Antibody Fv variants against a Bacillota bifunctional nuclease family protein

The target is a bifunctional nuclease family protein from Bacillota: MVQVTIERVGLDSTTDQGVIILADLSKTTIIPIWVRTLEASAIALPLQGVVPPRPLTHDLLLEVIKKLGAKVVMVLIRELKDEVFYASLVLDVDGEREEIDCRPSDAMALALRAEAPIYVADSVIMEAGIPAEDSQIQ

The starting Fv, numbered sequentially along each chain, is: VH: QVQLQQWGAGLLKPSETLSLTCAVYGGTLFLSYWSWIRQPPGKGLEWIGEINYAGKTSYNPSLKSRVTMSVDTSKNQFSLKVSSVTAADTAVYFCARDLFGLGGLEVWGKGTTVTVSS VL: QSVLTQPPSASGTPGQRVSISCSGSSSNSGFWFVWWYQQLPGTAPKLLIFFNNKRPSGVPDRFSGSKSGTSASLAISGLRSEDEADYYCAASESGFGTVVFGTGTKVTVL

Computed backbone of the complex, before any changes:
Amino acid sequence: MVQVTIERVGLDSTTDQGVIILADLSKTTIIPIWVRTLEASAIALPLQGVVPPRPLTHDLLLEVIKKLGAKVVMVLIRELKDEVFYASLVLDVDGEREEIDCRPSDAMALALRAEAPIYVADSVIMEAGIPAEDSQIQ
Amino acid sequence: QVQLQQWGAGLLKPSETLSLTCAVYGGTLFLSYWSWIRQPPGKGLEWIGEINYAGKTSYNPSLKSRVTMSVDTSKNQFSLKVSSVTAADTAVYFCARDLFGLGGLEVWGKGTTVTVSS
Amino acid sequence: QSVLTQPPSASGTPGQRVSISCSGSSSNSGFWFVWWYQQLPGTAPKLLIFFNNKRPSGVPDRFSGSKSGTSASLAISGLRSEDEADYYCAASESGFGTVVFGTGTKVTVL
């Protein structure tokens, strides 16, 4: 698996379309993940330093995780199947690793708030990665 | 629909500071990237820089020493300053919304003509 | 500073296909997506192609884009008199947030 950063998050509310641009640490390959605008906004808020007046769903979810004595260890975008991305939220619960299936958008929104690393599986990079110097002719 | 309205002084003397403002209607600064572009008479487009809601900037390296961008989140506005202008800074200046921060300028202002007298 | 080179002009008769190249130098790695803009005389540019080959709503399907390595191309099929304009490519360099415009191409309909 390869560690990534979220480089850009953009959205167009008129088309209900957003994109999350991930890059490896050397910035030689990007992975675009298309989402709906609400999913993109949950990631954009912490990236742009926006603190809402009330905790939103992902703020609440992180607080619940902490109150139960768990810690967000990492997130992994593990699989691309039939144009759908699958992610894992990895928790430490009393020294035991717990893995929870979730959407990549929710995993990334939590990772940003928890300051946890984001990883992408090699198979996902092979299927969805776009190298800086190569694209298909089309 | 996001719409951009821009304004600023259009006639400057050499060594003055160019100052332009762009107001955003029908949207918010917080979810997008905001750019300034210029076009000298009869010439091509030149990207000046971008700013996000948090005030983080990226500038064209050839202009970086003279360019300052800012954001006013309370007014839903962003601004450009270019210091120490010369005749080479004579151009039409555009503000734009950068779709995804990757060069996708989907909404443009109408442009402001700036002339630097000799 | 990176440069995106376009031919300065291109022309065709109505109904023909016109292609416009957009080339980075061999040292301009990091261009993942190419954008295309149409600028009619006396107006602001308008986004024509995004993400190499996608059309915004309202752009006719006779406009198409492609990218291969450091080169991209805009094609206009079924050329019409209203297509007479300046066309620019653009891309973000590696490091994100640094945008480069192409040198521009004036399309003339004969």

Every structure and effect described here is computed, and none is measured.

The first mutant, VL F96W/G97R, replaces VL Phe96, which lies against target Glu7, Arg8, Ile21 and Ile30, and VL Gly97, which grazes target Arg8. The model suggests that the pair leaves affinity far lower than that of the starting design, which remains the incumbent. The complex cannot be placed reliably. Added bulk, or a positive charge beside target Arg8, may be responsible.

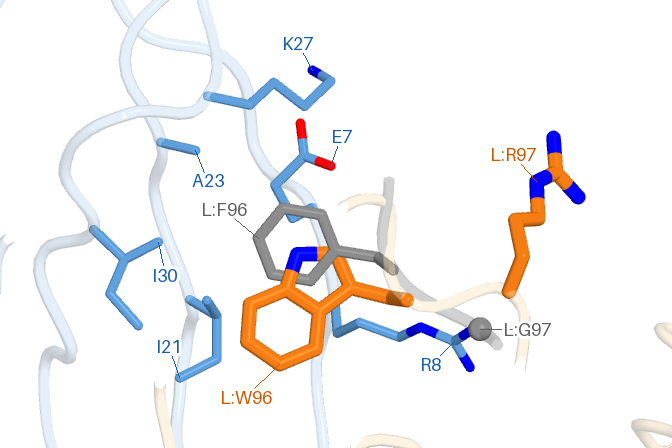
VL F96W/G97R near target Glu7, Arg8, Ile21 and Ile30, with old side chains gray, new ones orange and target residues blue. These views use one predicted model apiece and draw its polar contacts as dashes; the description keeps to bonds found in a majority of the models.

VH A54G removes a methyl group resting on target Gln48. Grafting it onto the incumbent improves the predicted grip, and the swap is kept. VH Gly54 only brushes target Gln48, while VH Phe30 trades target Val50 for Ser41. A smaller, more flexible residue may let CDR-H2 and its neighbours settle better.

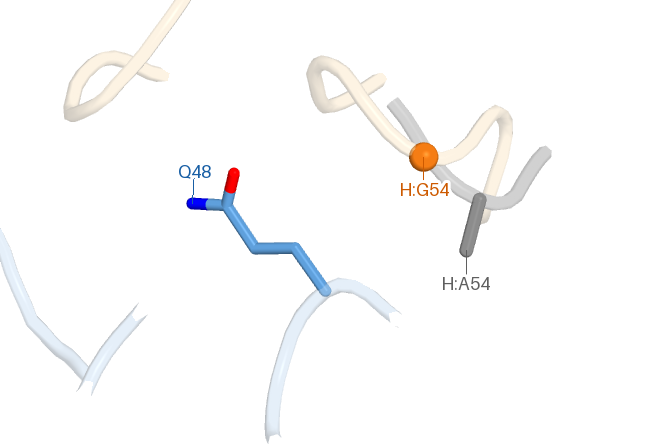
VH A54G beside target Gln48.

VH F100L/VL G30R alters a CDR-H3 ring touching target Leu11, Asp12 and Val19, and a CDR-L1 glycine with no stable partner. The pair is a predicted upgrade to binding and is carried forward. VH Leu100 meets target Gly10 and Val19 and makes a backbone hydrogen bond to target Arg8, while VL Arg30 reaches target Ala132. Either swap could supply the gain.

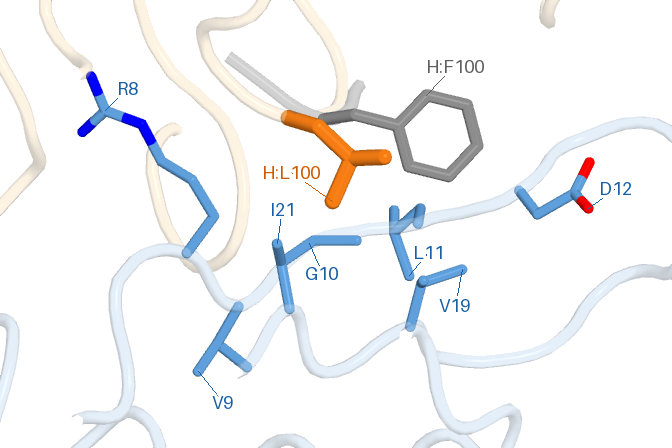
VH F100L among target Arg8, Gly10, Leu11, Asp12 and Val19.

VH S32K/L100F changes a CDR-H1 serine that skims target Leu11 and Gln48, and reverts the leucine on target Gly10 and Val19. Modelled affinity is higher than before, and this mutant becomes the incumbent. VH Phe100 spans target Gly10, Leu11, Asp12, Val19 and Trp34, whereas VH Lys32 makes only glancing contact. The ring's broader coverage is a plausible cause, though it is not isolated.

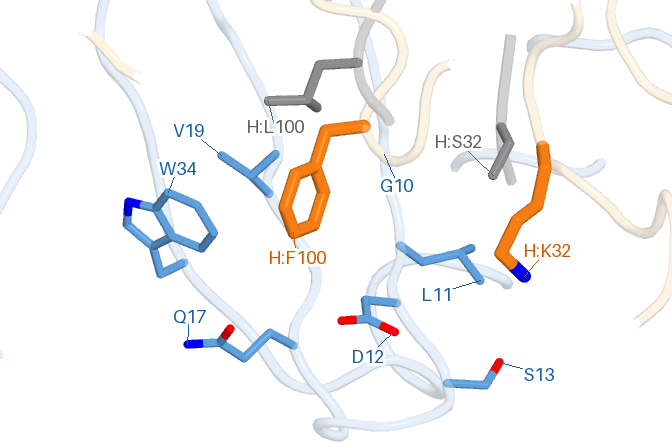
VH S32K/L100F with target Leu11, Asp12, Ser13, Val19 and Trp34.

VH G101P/VL W32L replaces a glycine whose backbone bonds to target Arg8 and a tryptophan spread over target Lys27 to Ile30 and Ile130 to Ala132. The predicted grip loosens greatly, and the incumbent stays. In a shifted pose, VH Pro101 touches target Arg8 and Ile21 without the hydrogen bond, and VL Leu32 retains only target Ala132. Proline's constrained backbone and the lost aromatic surface may both contribute.

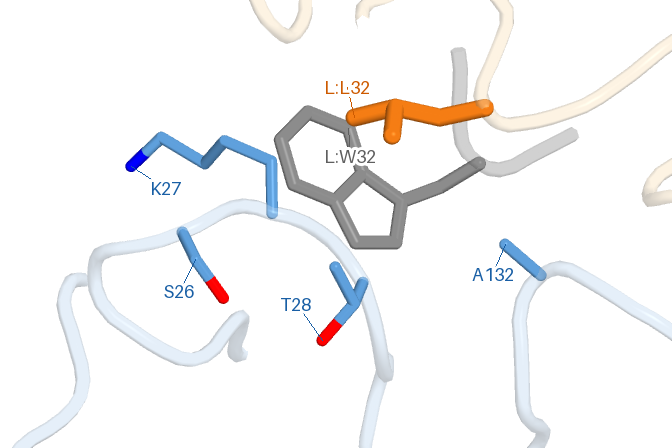
VL W32L near target Lys27, Thr28 and Ala132, with the old binder superposed on the new pose.

VH E50R/VL F96R exchanges a glutamate salt-bridged to target Arg8 and a ring lying on target Arg8, Ile21 and Ile30. This is a large computed downgrade and is dropped. No dependable pose emerges, but two added positive charges near target Arg8 would be expected to repel it.

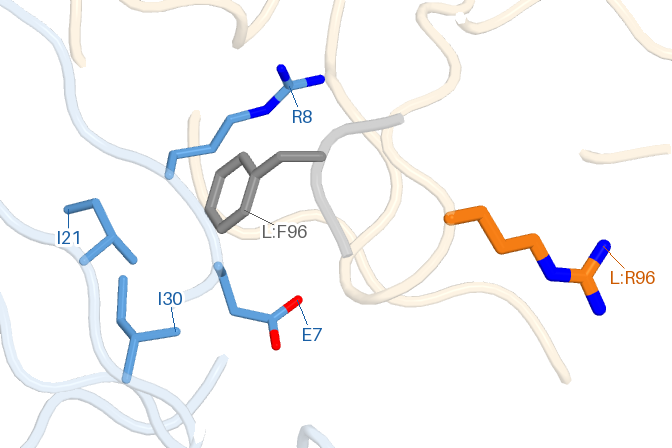
VL F96R overlaid on the earlier pose, beside target Glu7, Arg8, Ile21 and Ile30.

VH K32E/VL G97S changes two lightly engaged residues, the first near target Leu11, Ser13 and Gln48, the second near target Arg8. The model puts affinity higher, and both swaps join the incumbent. VH Glu32 rests on target Leu11 and hydrogen-bonds to the backbone and side chain of target Ser13, while VH Arg97 gains a salt bridge to target Asp12. These bonds probably outweigh placing the glutamate near that aspartate. VL Ser97 still only grazes target Arg8, and its share is unknown.

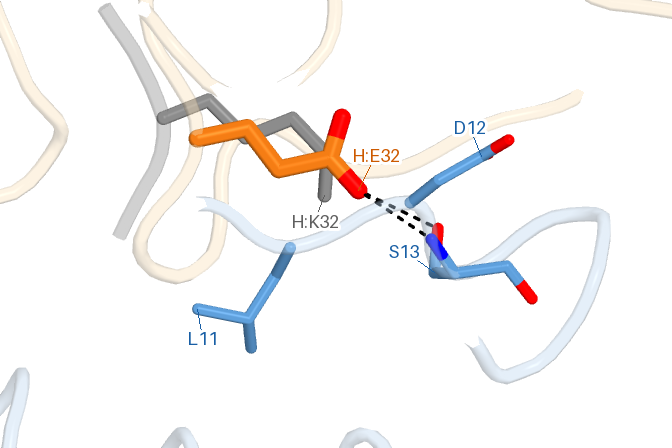
VH K32E beside target Leu11, Asp12 and Ser13.

VH E32H replaces only that glutamate, the partner of target Leu11 and Ser13. Grafting it in sharply loosens the predicted grip, so the glutamate stays. VH His32 still touches target Leu11, but the bonds to target Ser13 vanish and the pose moves, suggesting that they hold CDR-H1 in register.

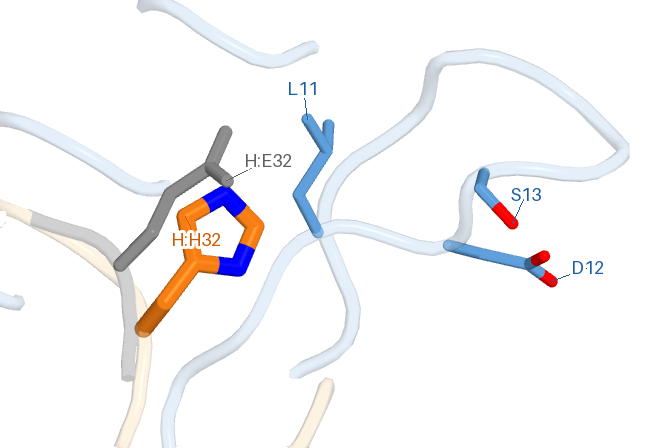
VH E32H with target Leu11, Asp12 and Ser13.

VH F100L/VL S97D alters the ring covering target Gly10 to Asp12, Gln17, Val19 and Trp34, and the serine near target Arg8. The result is a large predicted downgrade, and neither swap is kept. VH Leu100 bonds through its backbone to target Arg8 but covers only target Gly10 and Val19, and VL Asp97 has no lasting contact. Reduced packing may matter, but the same leucine appeared in an improved mutant, so the aspartate or the changed surroundings may be responsible.

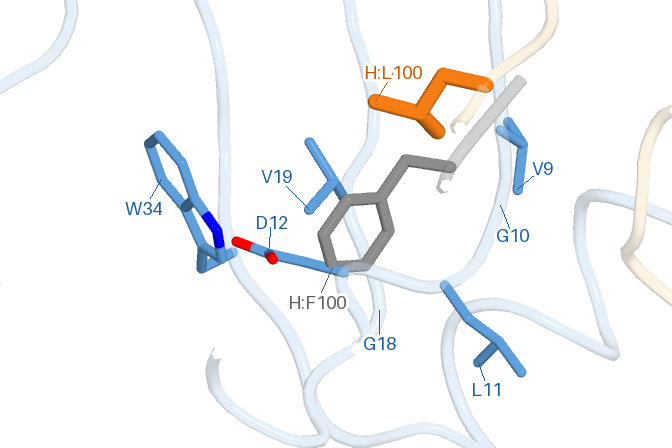
VH F100L among target Gly10, Leu11, Asp12, Val19 and Trp34.

VH Y33L/E50R replaces two partners of target Arg8: a tyrosine that also bonds to the target Val9 backbone, and the salt-bridging glutamate. The model suggests lower affinity, and the incumbent stands. VH Leu33 scarcely reaches the target, and VH Arg50 sits close to target Arg8. Repulsion and lost packing are both likely costs.

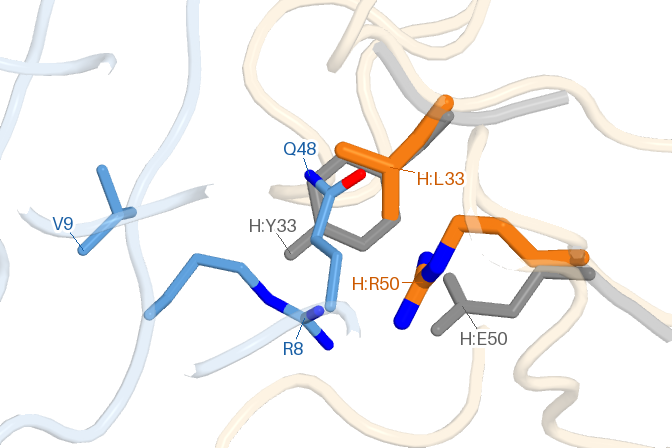
VH Y33L/E50R around target Arg8, Val9 and Gln48.

VL R30N/F51Y changes an arginine bonded to the backbone of target Ser26 and Lys27, and a CDR-L2 ring on target Trp34. The predicted grip is essentially unchanged, and the pair is not adopted. VL Asn30 meets target Ala132 and VL Tyr51 meets target Ile137, perhaps offsetting the contacts given up.

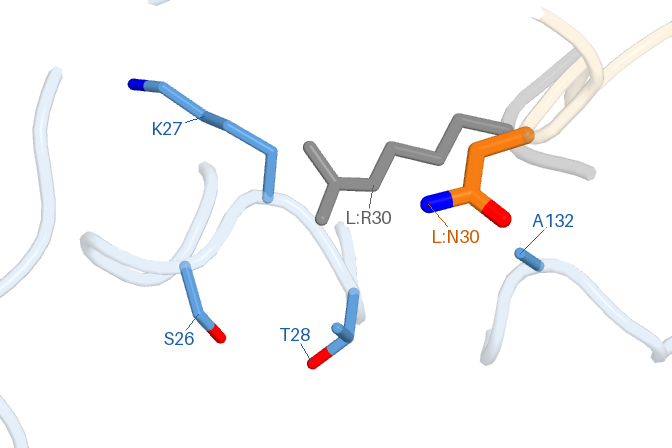
VL R30N near target Ser26, Lys27 and Ala132.

VL W32L/F96R removes one ring from target Lys27, Ile30, Ile130 and Ala132, and another from target Glu7, Arg8 and Ile21. It amounts to a large downgrade in modelled binding and is discarded. VL Leu32 holds only target Ile30, and VL Arg96 finds no stable partner. A new hydrogen bond from VL Ser97 to target Arg8 apparently cannot replace the aromatic packing.

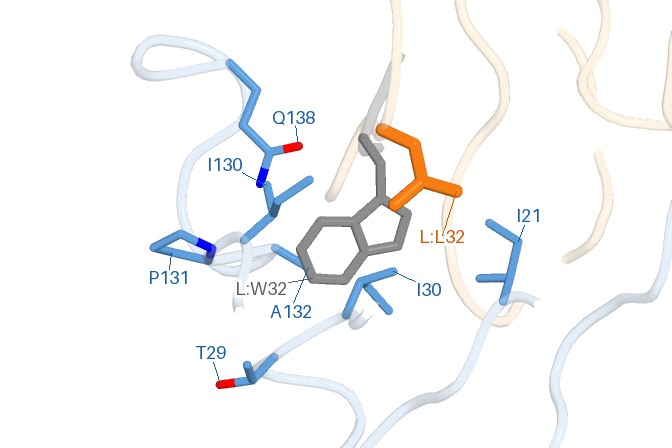
VL W32L beside target Ile30, Ile130 and Ala132.

VH L102V/VL R30G shortens a leucine lying on target Arg8 and Ile21 and removes the arginine bonded to target Ser26 and Lys27. Computed affinity stays about where it was, and the incumbent is retained. VH Val102 only brushes its former partners and VL Gly30 has none, so these contacts appear dispensable here.

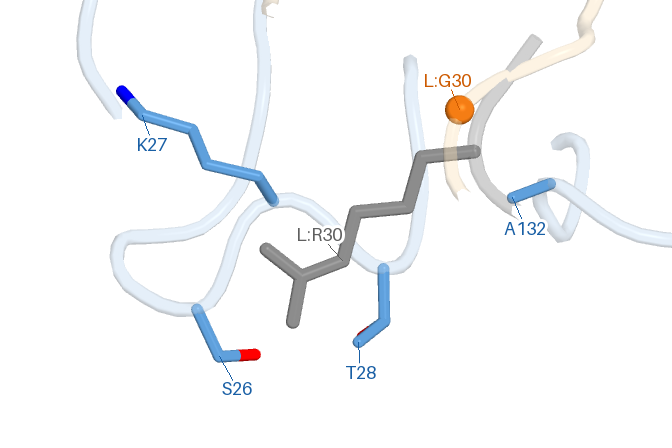
VL R30G with target Ser26, Lys27 and Ala132.

VL W32Y/N53S replaces the tryptophan on target Lys27, Ile30, Ile130 and Ala132, and an asparagine skimming target Gln136. Grafting them in leaves the predicted grip much the same, and the incumbent continues. VL Tyr32 keeps target Ile30 and Ala132 and bonds to the target Lys27 backbone, while VL Ser53 makes no regular contact. Another aromatic ring seems able to stand in for the tryptophan.

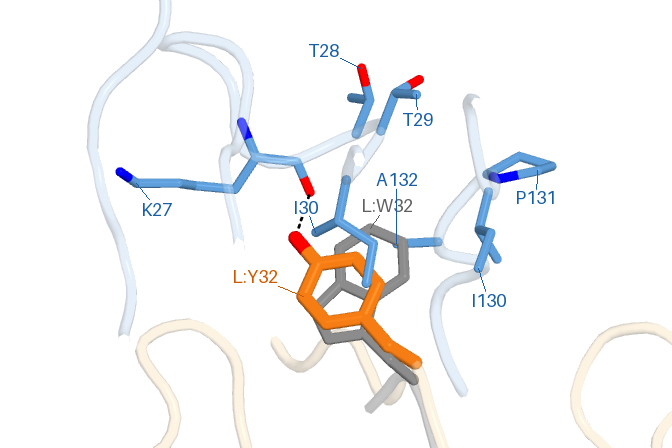
VL W32Y among target Lys27, Ile30, Ile130 and Ala132.

VH E32A/Y53F removes the carboxylate bonded to target Ser13 and the hydroxyl of a tyrosine contacting target Gln48 and Val50. This is a large predicted downgrade and is not kept. VH Ala32 disengages, and VH Phe53 keeps target Val50 but loses the backbone bond to target Gln48. Losing the glutamate's bonds is a likely cause, as with histidine, although the second swap may contribute.

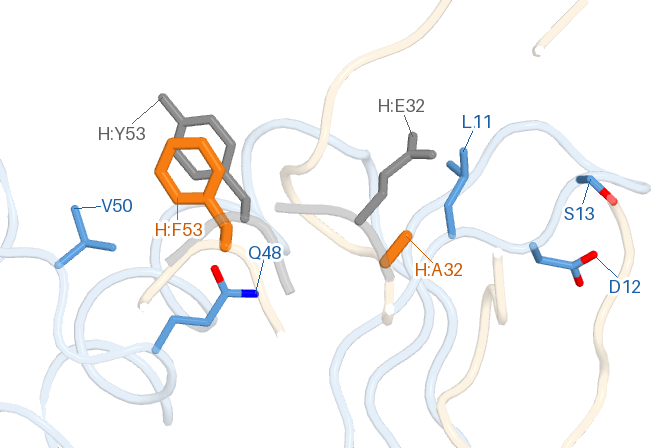
VH E32A/Y53F near target Leu11, Ser13, Gln48 and Val50.

VH E32R/VL W32R replaces the glutamate at target Leu11 and Ser13 and the tryptophan over target Lys27, Ile30, Ile130 and Ala132. The model suggests far lower affinity, and the incumbent holds. VH Arg32 still bonds to target Ser13, though not to its backbone, and VL Arg32 keeps only target Ile30 and Ala132. The pose shifts and CDR-H2 loses hydrogen bonds to target Leu47 and Gln48, so the cost probably extends beyond the swapped sites.

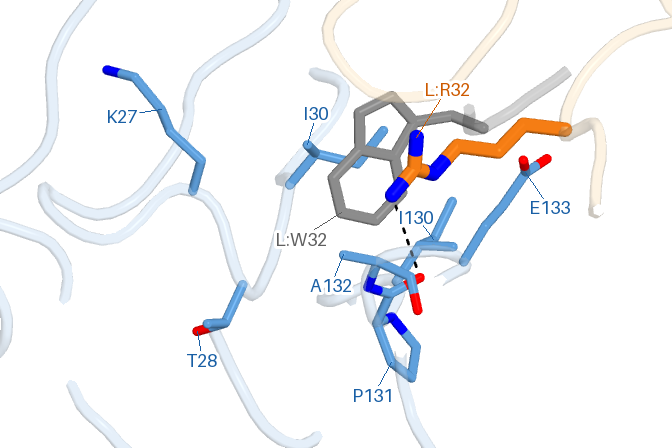
VL W32R beside target Lys27, Ile30, Ile130 and Ala132.

The best design carries VH S32E/A54G and VL G30R/G97S relative to the start, has a confidently modelled interface, and is predicted to bind far better: VH: QVQLQQWGAGLLKPSETLSLTCAVYGGTLFLEYWSWIRQPPGKGLEWIGEINYGGKTSYNPSLKSRVTMSVDTSKNQFSLKVSSVTAADTAVYFCARDLFGLGGLEVWGKGTTVTVSS VL: QSVLTQPPSASGTPGQRVSISCSGSSSNSRFWFVWWYQQLPGTAPKLLIFFNNKRPSGVPDRFSGSKSGTSASLAISGLRSEDEADYYCAASESGFSTVVFGTGTKVTVL

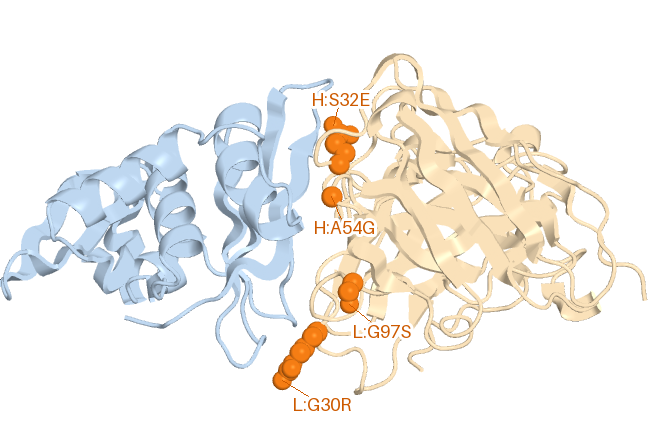
The final complex, with the target pale blue, the binder pale orange and side chains that differ from the start as orange spheres.

The predictions favor a binder that holds the target stretch from Arg8 to Ser13 with a glutamate at each end: VH Glu50 for the salt bridge and VH Glu32 for hydrogen bonds. They favor aromatic side chains at VH 33 and VL 96 around target Arg8, at VH 100 over target Leu11 and Val19, and at VL 32 on target Ile30 and Ala132, where tryptophan or tyrosine serves. Glycine suits VH 54 beside target Gln48 and supplies a backbone bond at VH 101, while VL 30, 51 and 53 and VH 102 appear tolerant.

The predictions disfavor arginine near target Arg8, leucine or arginine at VL 32, proline at VH 101 and replacement of VH Glu32. Only the preferences for glycine over alanine at VH 54 and glutamate over histidine at VH 32 rest on single swaps; the rest are inferred from pairs.